Designing an antibody Fv against a Helicobacter FeoA-like protein

The surface we are covering belongs to a ferrous iron transporter FeoA-like domain-containing protein from Helicobacter. It takes in a helix and loop near the start of the chain, along with a helix and strand near the end. Nothing here has been tested at the bench: the structures and the effects on binding are all computed.

Here is the target: MTSNTANALDTLETTTLNAITLDECKPNHCYKITSIHFTNQAIKERLASFGVVRGALCTILCAAPNKATLSIQVNQTLVALRGEEAKLIFVEPIHR

And here is the starting Fv: VH: EVQLVQSGAEVKKPGESLKISCRGSGYDFKFYKIGWVRQMPGKGLEWMGIIYPLPSAKRYSPSFQGQVTISADKSINTAYLQWSSLKASDTAMYYCARVPRGSDRPYYVLDYWGQGTLVTVSS VL: DIQMTQSPSSLSASVGDRVTITCRASQSISKYLNWYQQKPGKTPKLLIYAADKLQSGVPSRFSGSGSGTDFTLTISSLQPEDFATYYCQQGHGRAHSSFGQGTKVEIK

Numbering is sequential along each chain, with no antibody scheme applied. Binder residues carry VH or VL, and unprefixed residues are the target's. At the outset, VH K33, VH I50 and VH Y52 gather around L17, while VH R101 reaches the acidic D23 and E24. Each variant is built on the working design, the best so far, and compared with it.

1. When VH A57V, VH K58T, VH Y107S and VL R94N are introduced, the complex is predicted to be about as tight as before. The valine adds contact with E13 and the serine hydrogen-bonds to N18, but VH 58 loses its backbone hydrogen bond to E13. Gains and losses may cancel, and we keep the starting design.

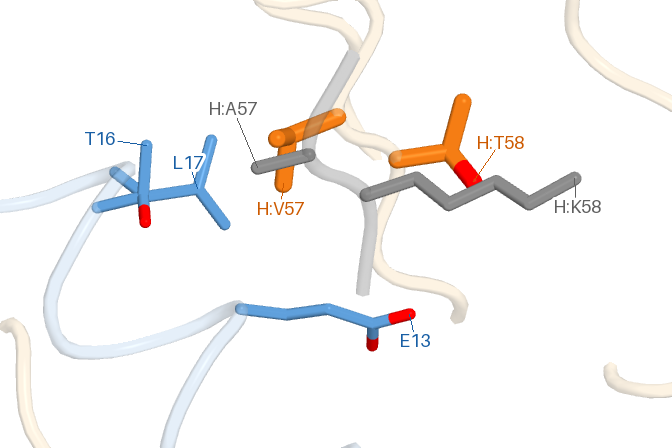
VH A57V and VH K58T beside E13, T16 and L17, with old side chains gray, new ones orange and target residues blue. Here and below, any dashes link polar atoms that lie close in one sampled model; the discussion ignores those that don't recur across predictions.

2. The binder with VH K33E and VH Y108R is predicted to underperform the working design badly. The lysine had lain against L17 and donated a hydrogen bond to its backbone, which glutamate cannot do. That is a plausible cause, but two mutations are involved and the model finds no reliable placement for this variant.

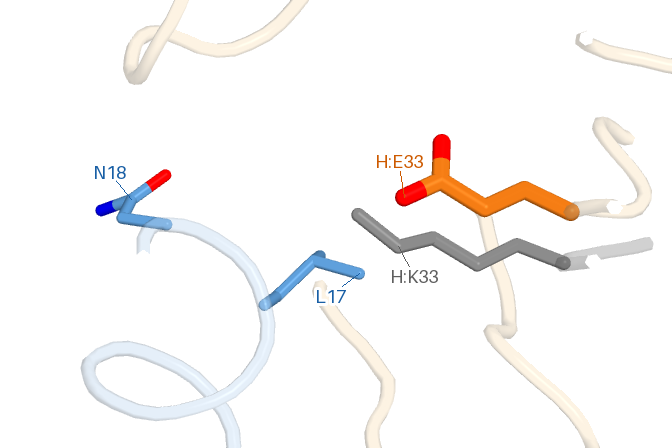
VH K33E with L17 and N18.

3. For VH P55F, the computed change in binding is an increase. Proline touched T16 and F90; phenylalanine keeps those contacts and extends to H37, although neighboring binder residues lose some contact with L88 and F90. A broad aromatic ring seems to suit this largely nonpolar patch. This becomes the working design.

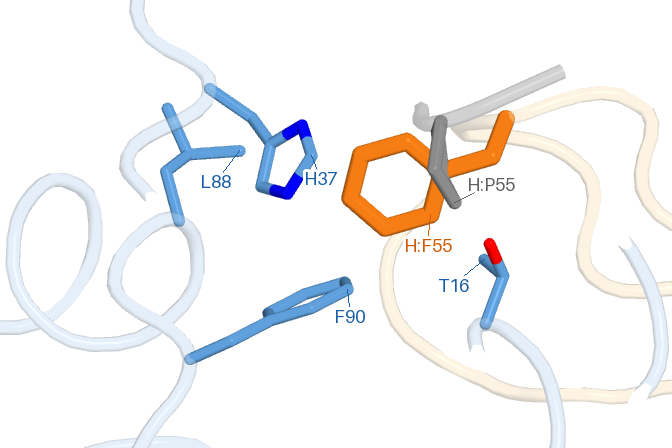
VH P55F among T16, H37, L88 and F90.

4. One would expect the variant with VH D28E, VH L54I, VH Y108G and VH L110F to bind more tightly. The longer acid at VH 28 reaches K87 for a salt bridge, while remaining near the like-charged E84. The other three positions have little or no target contact before or after, and some contacts elsewhere disappear. We cannot single out a cause, and all four mutations go forward.

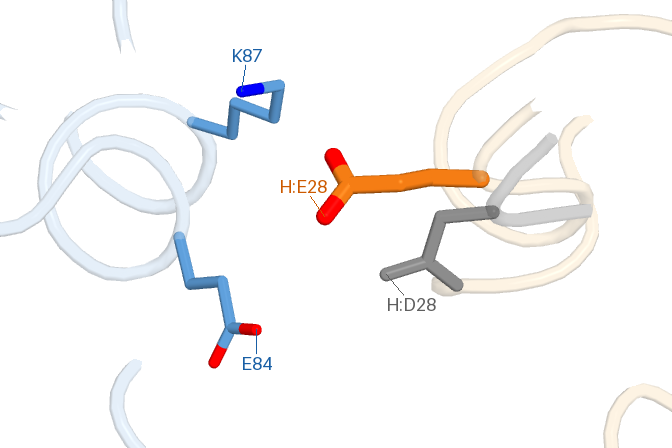
VH D28E near E84 and K87.

5. Introduce VH F31Y and VH S103T, and what you get is no real shift in predicted binding. Tyrosine keeps the ring's contact with K87 but loses E84. Threonine, like serine, touches I20 and E24 and hydrogen-bonds to the E24 backbone. The working design stays.

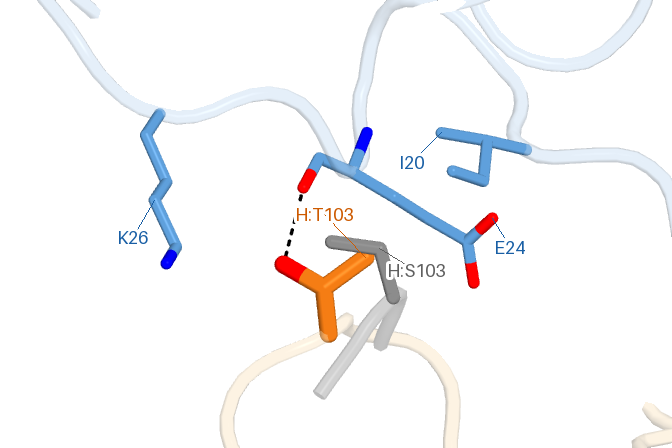
VH S103T with I20, E24 and K26.

6. With VH R101T, the modelled complex is weaker. Arginine made a hydrogen bond to T21 and a salt bridge with D23, whereas the short, neutral threonine only grazes D23 and K87. Those interactions apparently outweigh the cost of holding a positive charge near K87, so arginine stays.

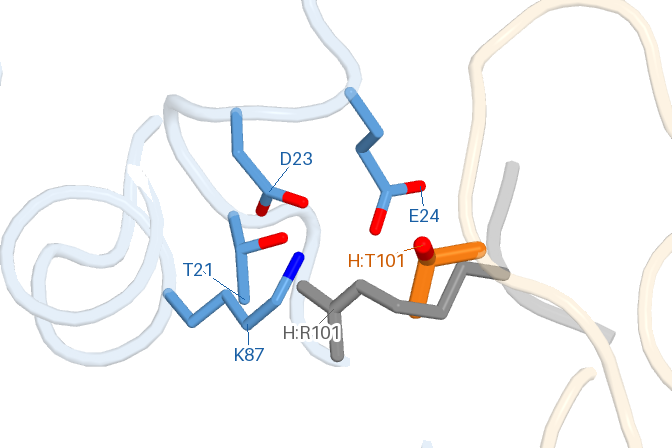
VH R101T with T21, D23, E24 and K87.

7. The binder carrying VH K58T alone falls far behind the working design in the prediction. The backbone hydrogen bond to E13 goes, and the Fv shifts, bringing VH 58 to T5, A8 and L9 and taking VH K33 and VH I50 off L17. This mutation was tolerated in the first variant, so its cost seems to depend on the surrounding sequence.

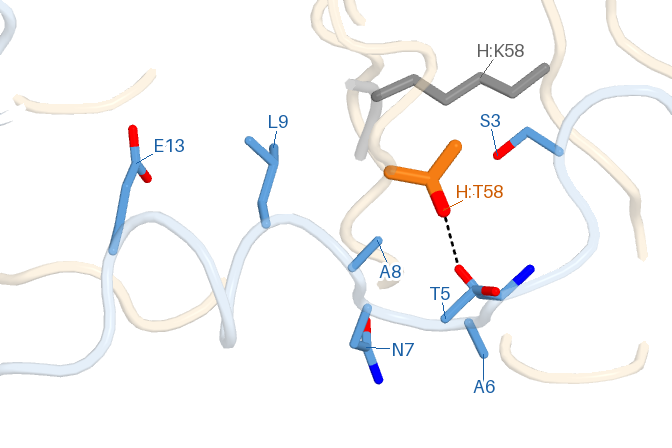
VH K58T with E13 and target residues including T5, A8 and L9.

8. For VH S103Y with VH D104E, predicted binding goes up. Serine's contact with I20 and hydrogen bond to the E24 backbone give way to a ring lying along E24, C25, K26 and P27. Neither acid at VH 104 holds a steady contact. Meanwhile, VL R94 gains a salt bridge with E24, and VL A95 engages L17 and N18. The tyrosine is the likelier contributor, though it is not tested alone, and we carry both forward.

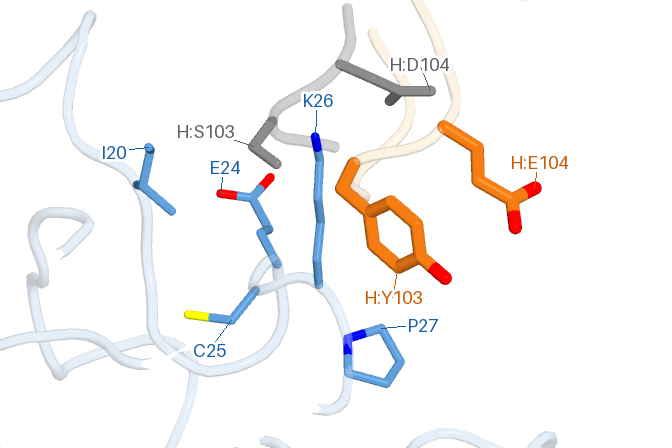
VH S103Y and VH D104E with I20, E24, C25, K26 and P27.

9. We would expect the variant with VH Y52E, VH S56I, VL G93Y and VL A95K to bind much more weakly. Glutamate hardly reaches L17, where the tyrosine rested, and lysine loses the alanine's contacts with L17 and N18. The new VL tyrosine does meet N18, but the Fv shifts position. Replacing the nonpolar neighbors of L17 with charges is a likely problem.

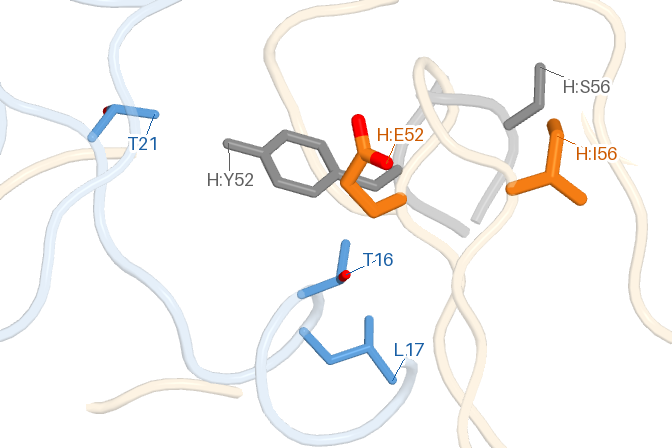
VH Y52E and VH S56I with T16, L17 and T21.

10. Introduce the reversion VH F55P, and you get a steep decline in predicted binding. In the working design, the phenylalanine now spans T16, H37, L88 and F90; proline reaches only T16 and F90. Neighbors pick up contacts with H37 and F90, but these apparently cannot replace the ring.

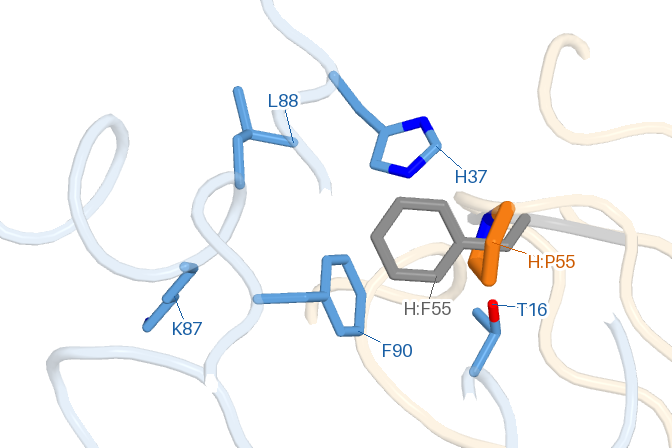
VH F55P with T16, H37, K87, L88 and F90.

11. When VH A57P, VH R101P, VH G102N and VH Y103R come in together, the predicted complex is far weaker. The original residues touched the helix around T16 and the loop from T21 to P27, and proline cannot supply arginine's salt bridge. With no dependable structure for the variant, we cannot apportion the loss.

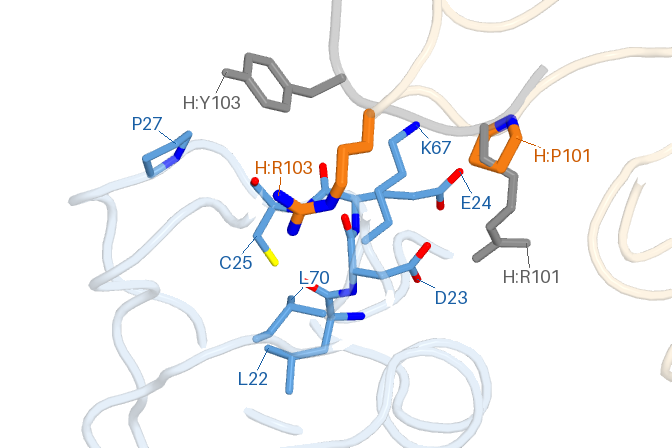
VH Y103R and VH R101P, laid onto the earlier design's pose, near D23, E24, C25 and P27.

12. The binder with VH F55E, VH K58Y, VH Y103E and VL G93N is computed to trail the working design by a wide margin. Two rings that lay against the target become acids, one at the nonpolar patch and one where it could repel E24. That is chemical inference, since the model cannot place this variant with confidence.

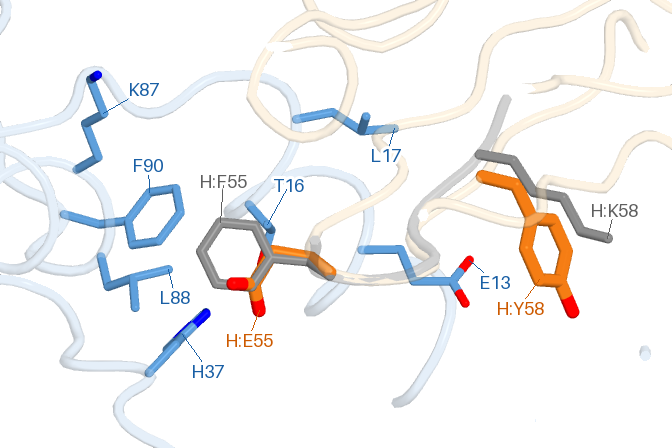
VH F55E and VH K58Y with E13, T16, L17, H37, L88 and F90.

13. For VH K58R, the computed change in binding is essentially none. Arginine preserves the backbone hydrogen bond to E13, so another long, basic side chain seems acceptable here. We keep the lysine.

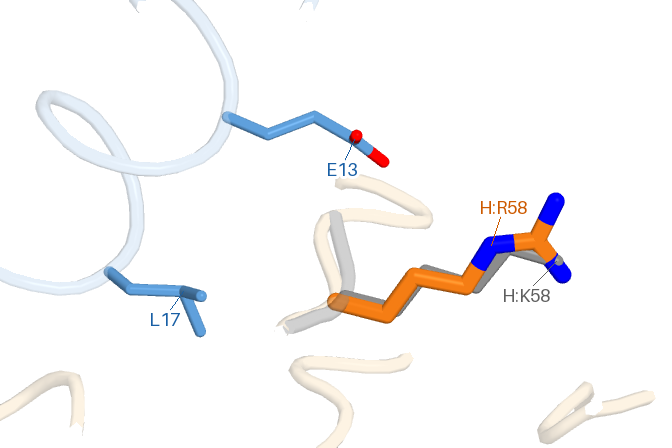
VH K58R beside E13 and L17.

14. One would expect the variant with VH I54L, VH F55P, VH Y103S and VH R105A to bind far less tightly. Leucine reaches H37, L88 and F90, but proline covers less than phenylalanine did, and serine makes no steady contact. VH 105 stays off the target either way, and VL R94 loses its salt bridge with E24. The proline alone was already costly.

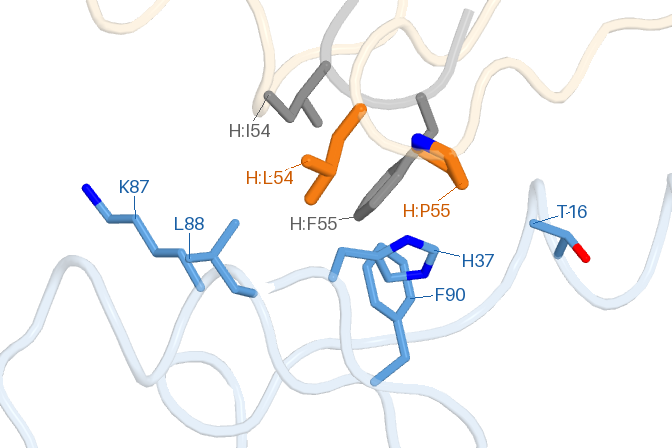
VH F55P and VH I54L with T16, H37, K87, L88 and F90.

15. Bring in VH R101Q and VH G102E, and predicted binding drops sharply. Glutamine keeps the hydrogen bond to T21 but cannot form the salt bridge with D23. Glutamate loses the glycine's backbone hydrogen bond to E24. Removing a positive charge and adding a negative one probably suits this acidic loop poorly.

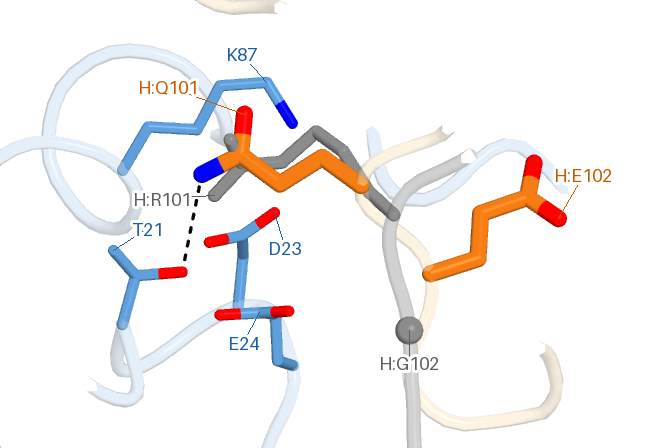
VH R101Q and VH G102E with T21, D23, E24 and K87.

16. When VH F55V, VH K58T, VH Y103S and VL R94S are introduced, the modelled complex is much looser. Valine misses L88, and threonine loses the hydrogen bond to E13. The VH serine bonds to the E24 backbone but lacks the ring's reach, while the VL serine bonds to N18 but gives up the E24 salt bridge. Any of these losses could contribute.

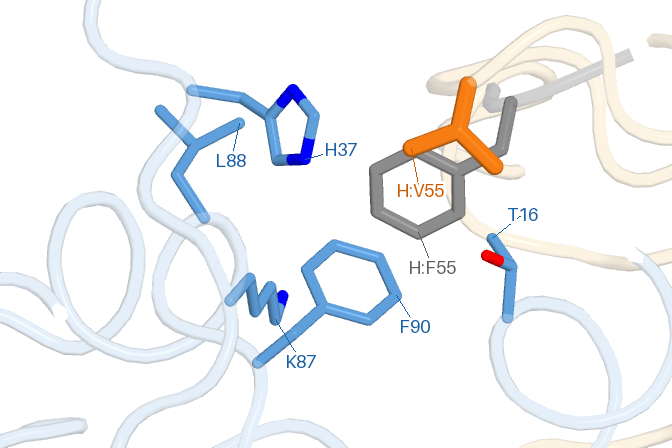
VH F55V with T16, H37, K87, L88 and F90.

17. The binder with VH F55R is predicted to fall well short of the working design. Arginine still touches T16, H37 and F90, losing L88. Phenylalanine helped even before it touched L88, so that loss may not be the whole explanation; a flexible, charged side chain is probably a poor match for this patch.

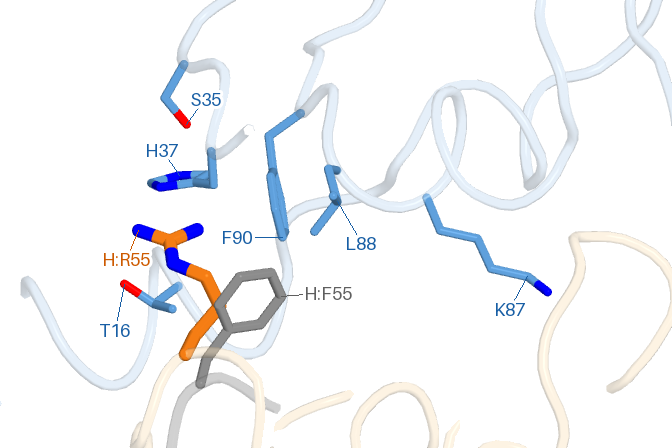
VH F55R with T16, S35, H37, K87, L88 and F90.

The best design overall is variant 8, which is predicted to bind far better than the start, with a confidently modelled interface. It carries D28E, L54I, P55F, S103Y, D104E, Y108G and L110F, all in VH.

Its sequence is: VH: EVQLVQSGAEVKKPGESLKISCRGSGYEFKFYKIGWVRQMPGKGLEWMGIIYPIFSAKRYSPSFQGQVTISADKSINTAYLQWSSLKASDTAMYYCARVPRGYERPYGVFDYWGQGTLVTVSS VL: DIQMTQSPSSLSASVGDRVTITCRASQSISKYLNWYQQKPGKTPKLLIYAADKLQSGVPSRFSGSGSGTDFTLTISSLQPEDFATYYCQQGHGRAHSSFGQGTKVEIK

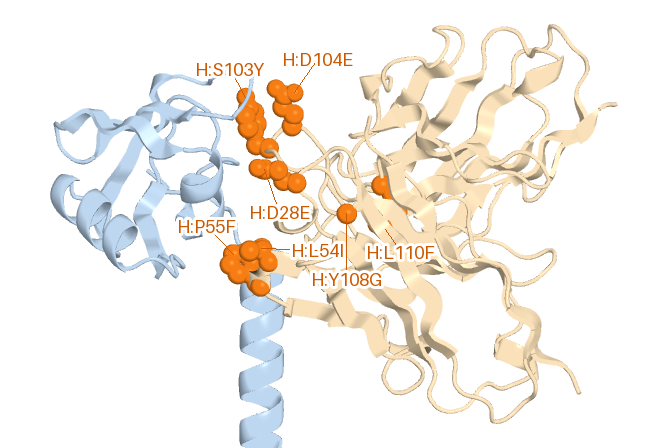
The whole final complex, with the target pale blue, the binder pale orange and side chains that differ from the start as orange spheres.

So what does this target want? The predictions most clearly favor phenylalanine at VH 55, over T16, H37, L88 and F90, and arginine at VH 101, facing T21 and D23. At VH 58 they favor lysine or arginine, with the backbone bonded to E13.

Evidence from combined mutations also supports tyrosine at VH 103 along E24 to P27, glycine at VH 102, and VL R94 paired with E24. It suggests keeping L17 enclosed by VH K33, VH Y52 and the small VL A95. The predictions argue against proline or arginine at VH 55, a short neutral residue at VH 101, and new acids beside L17 or facing D23 and E24.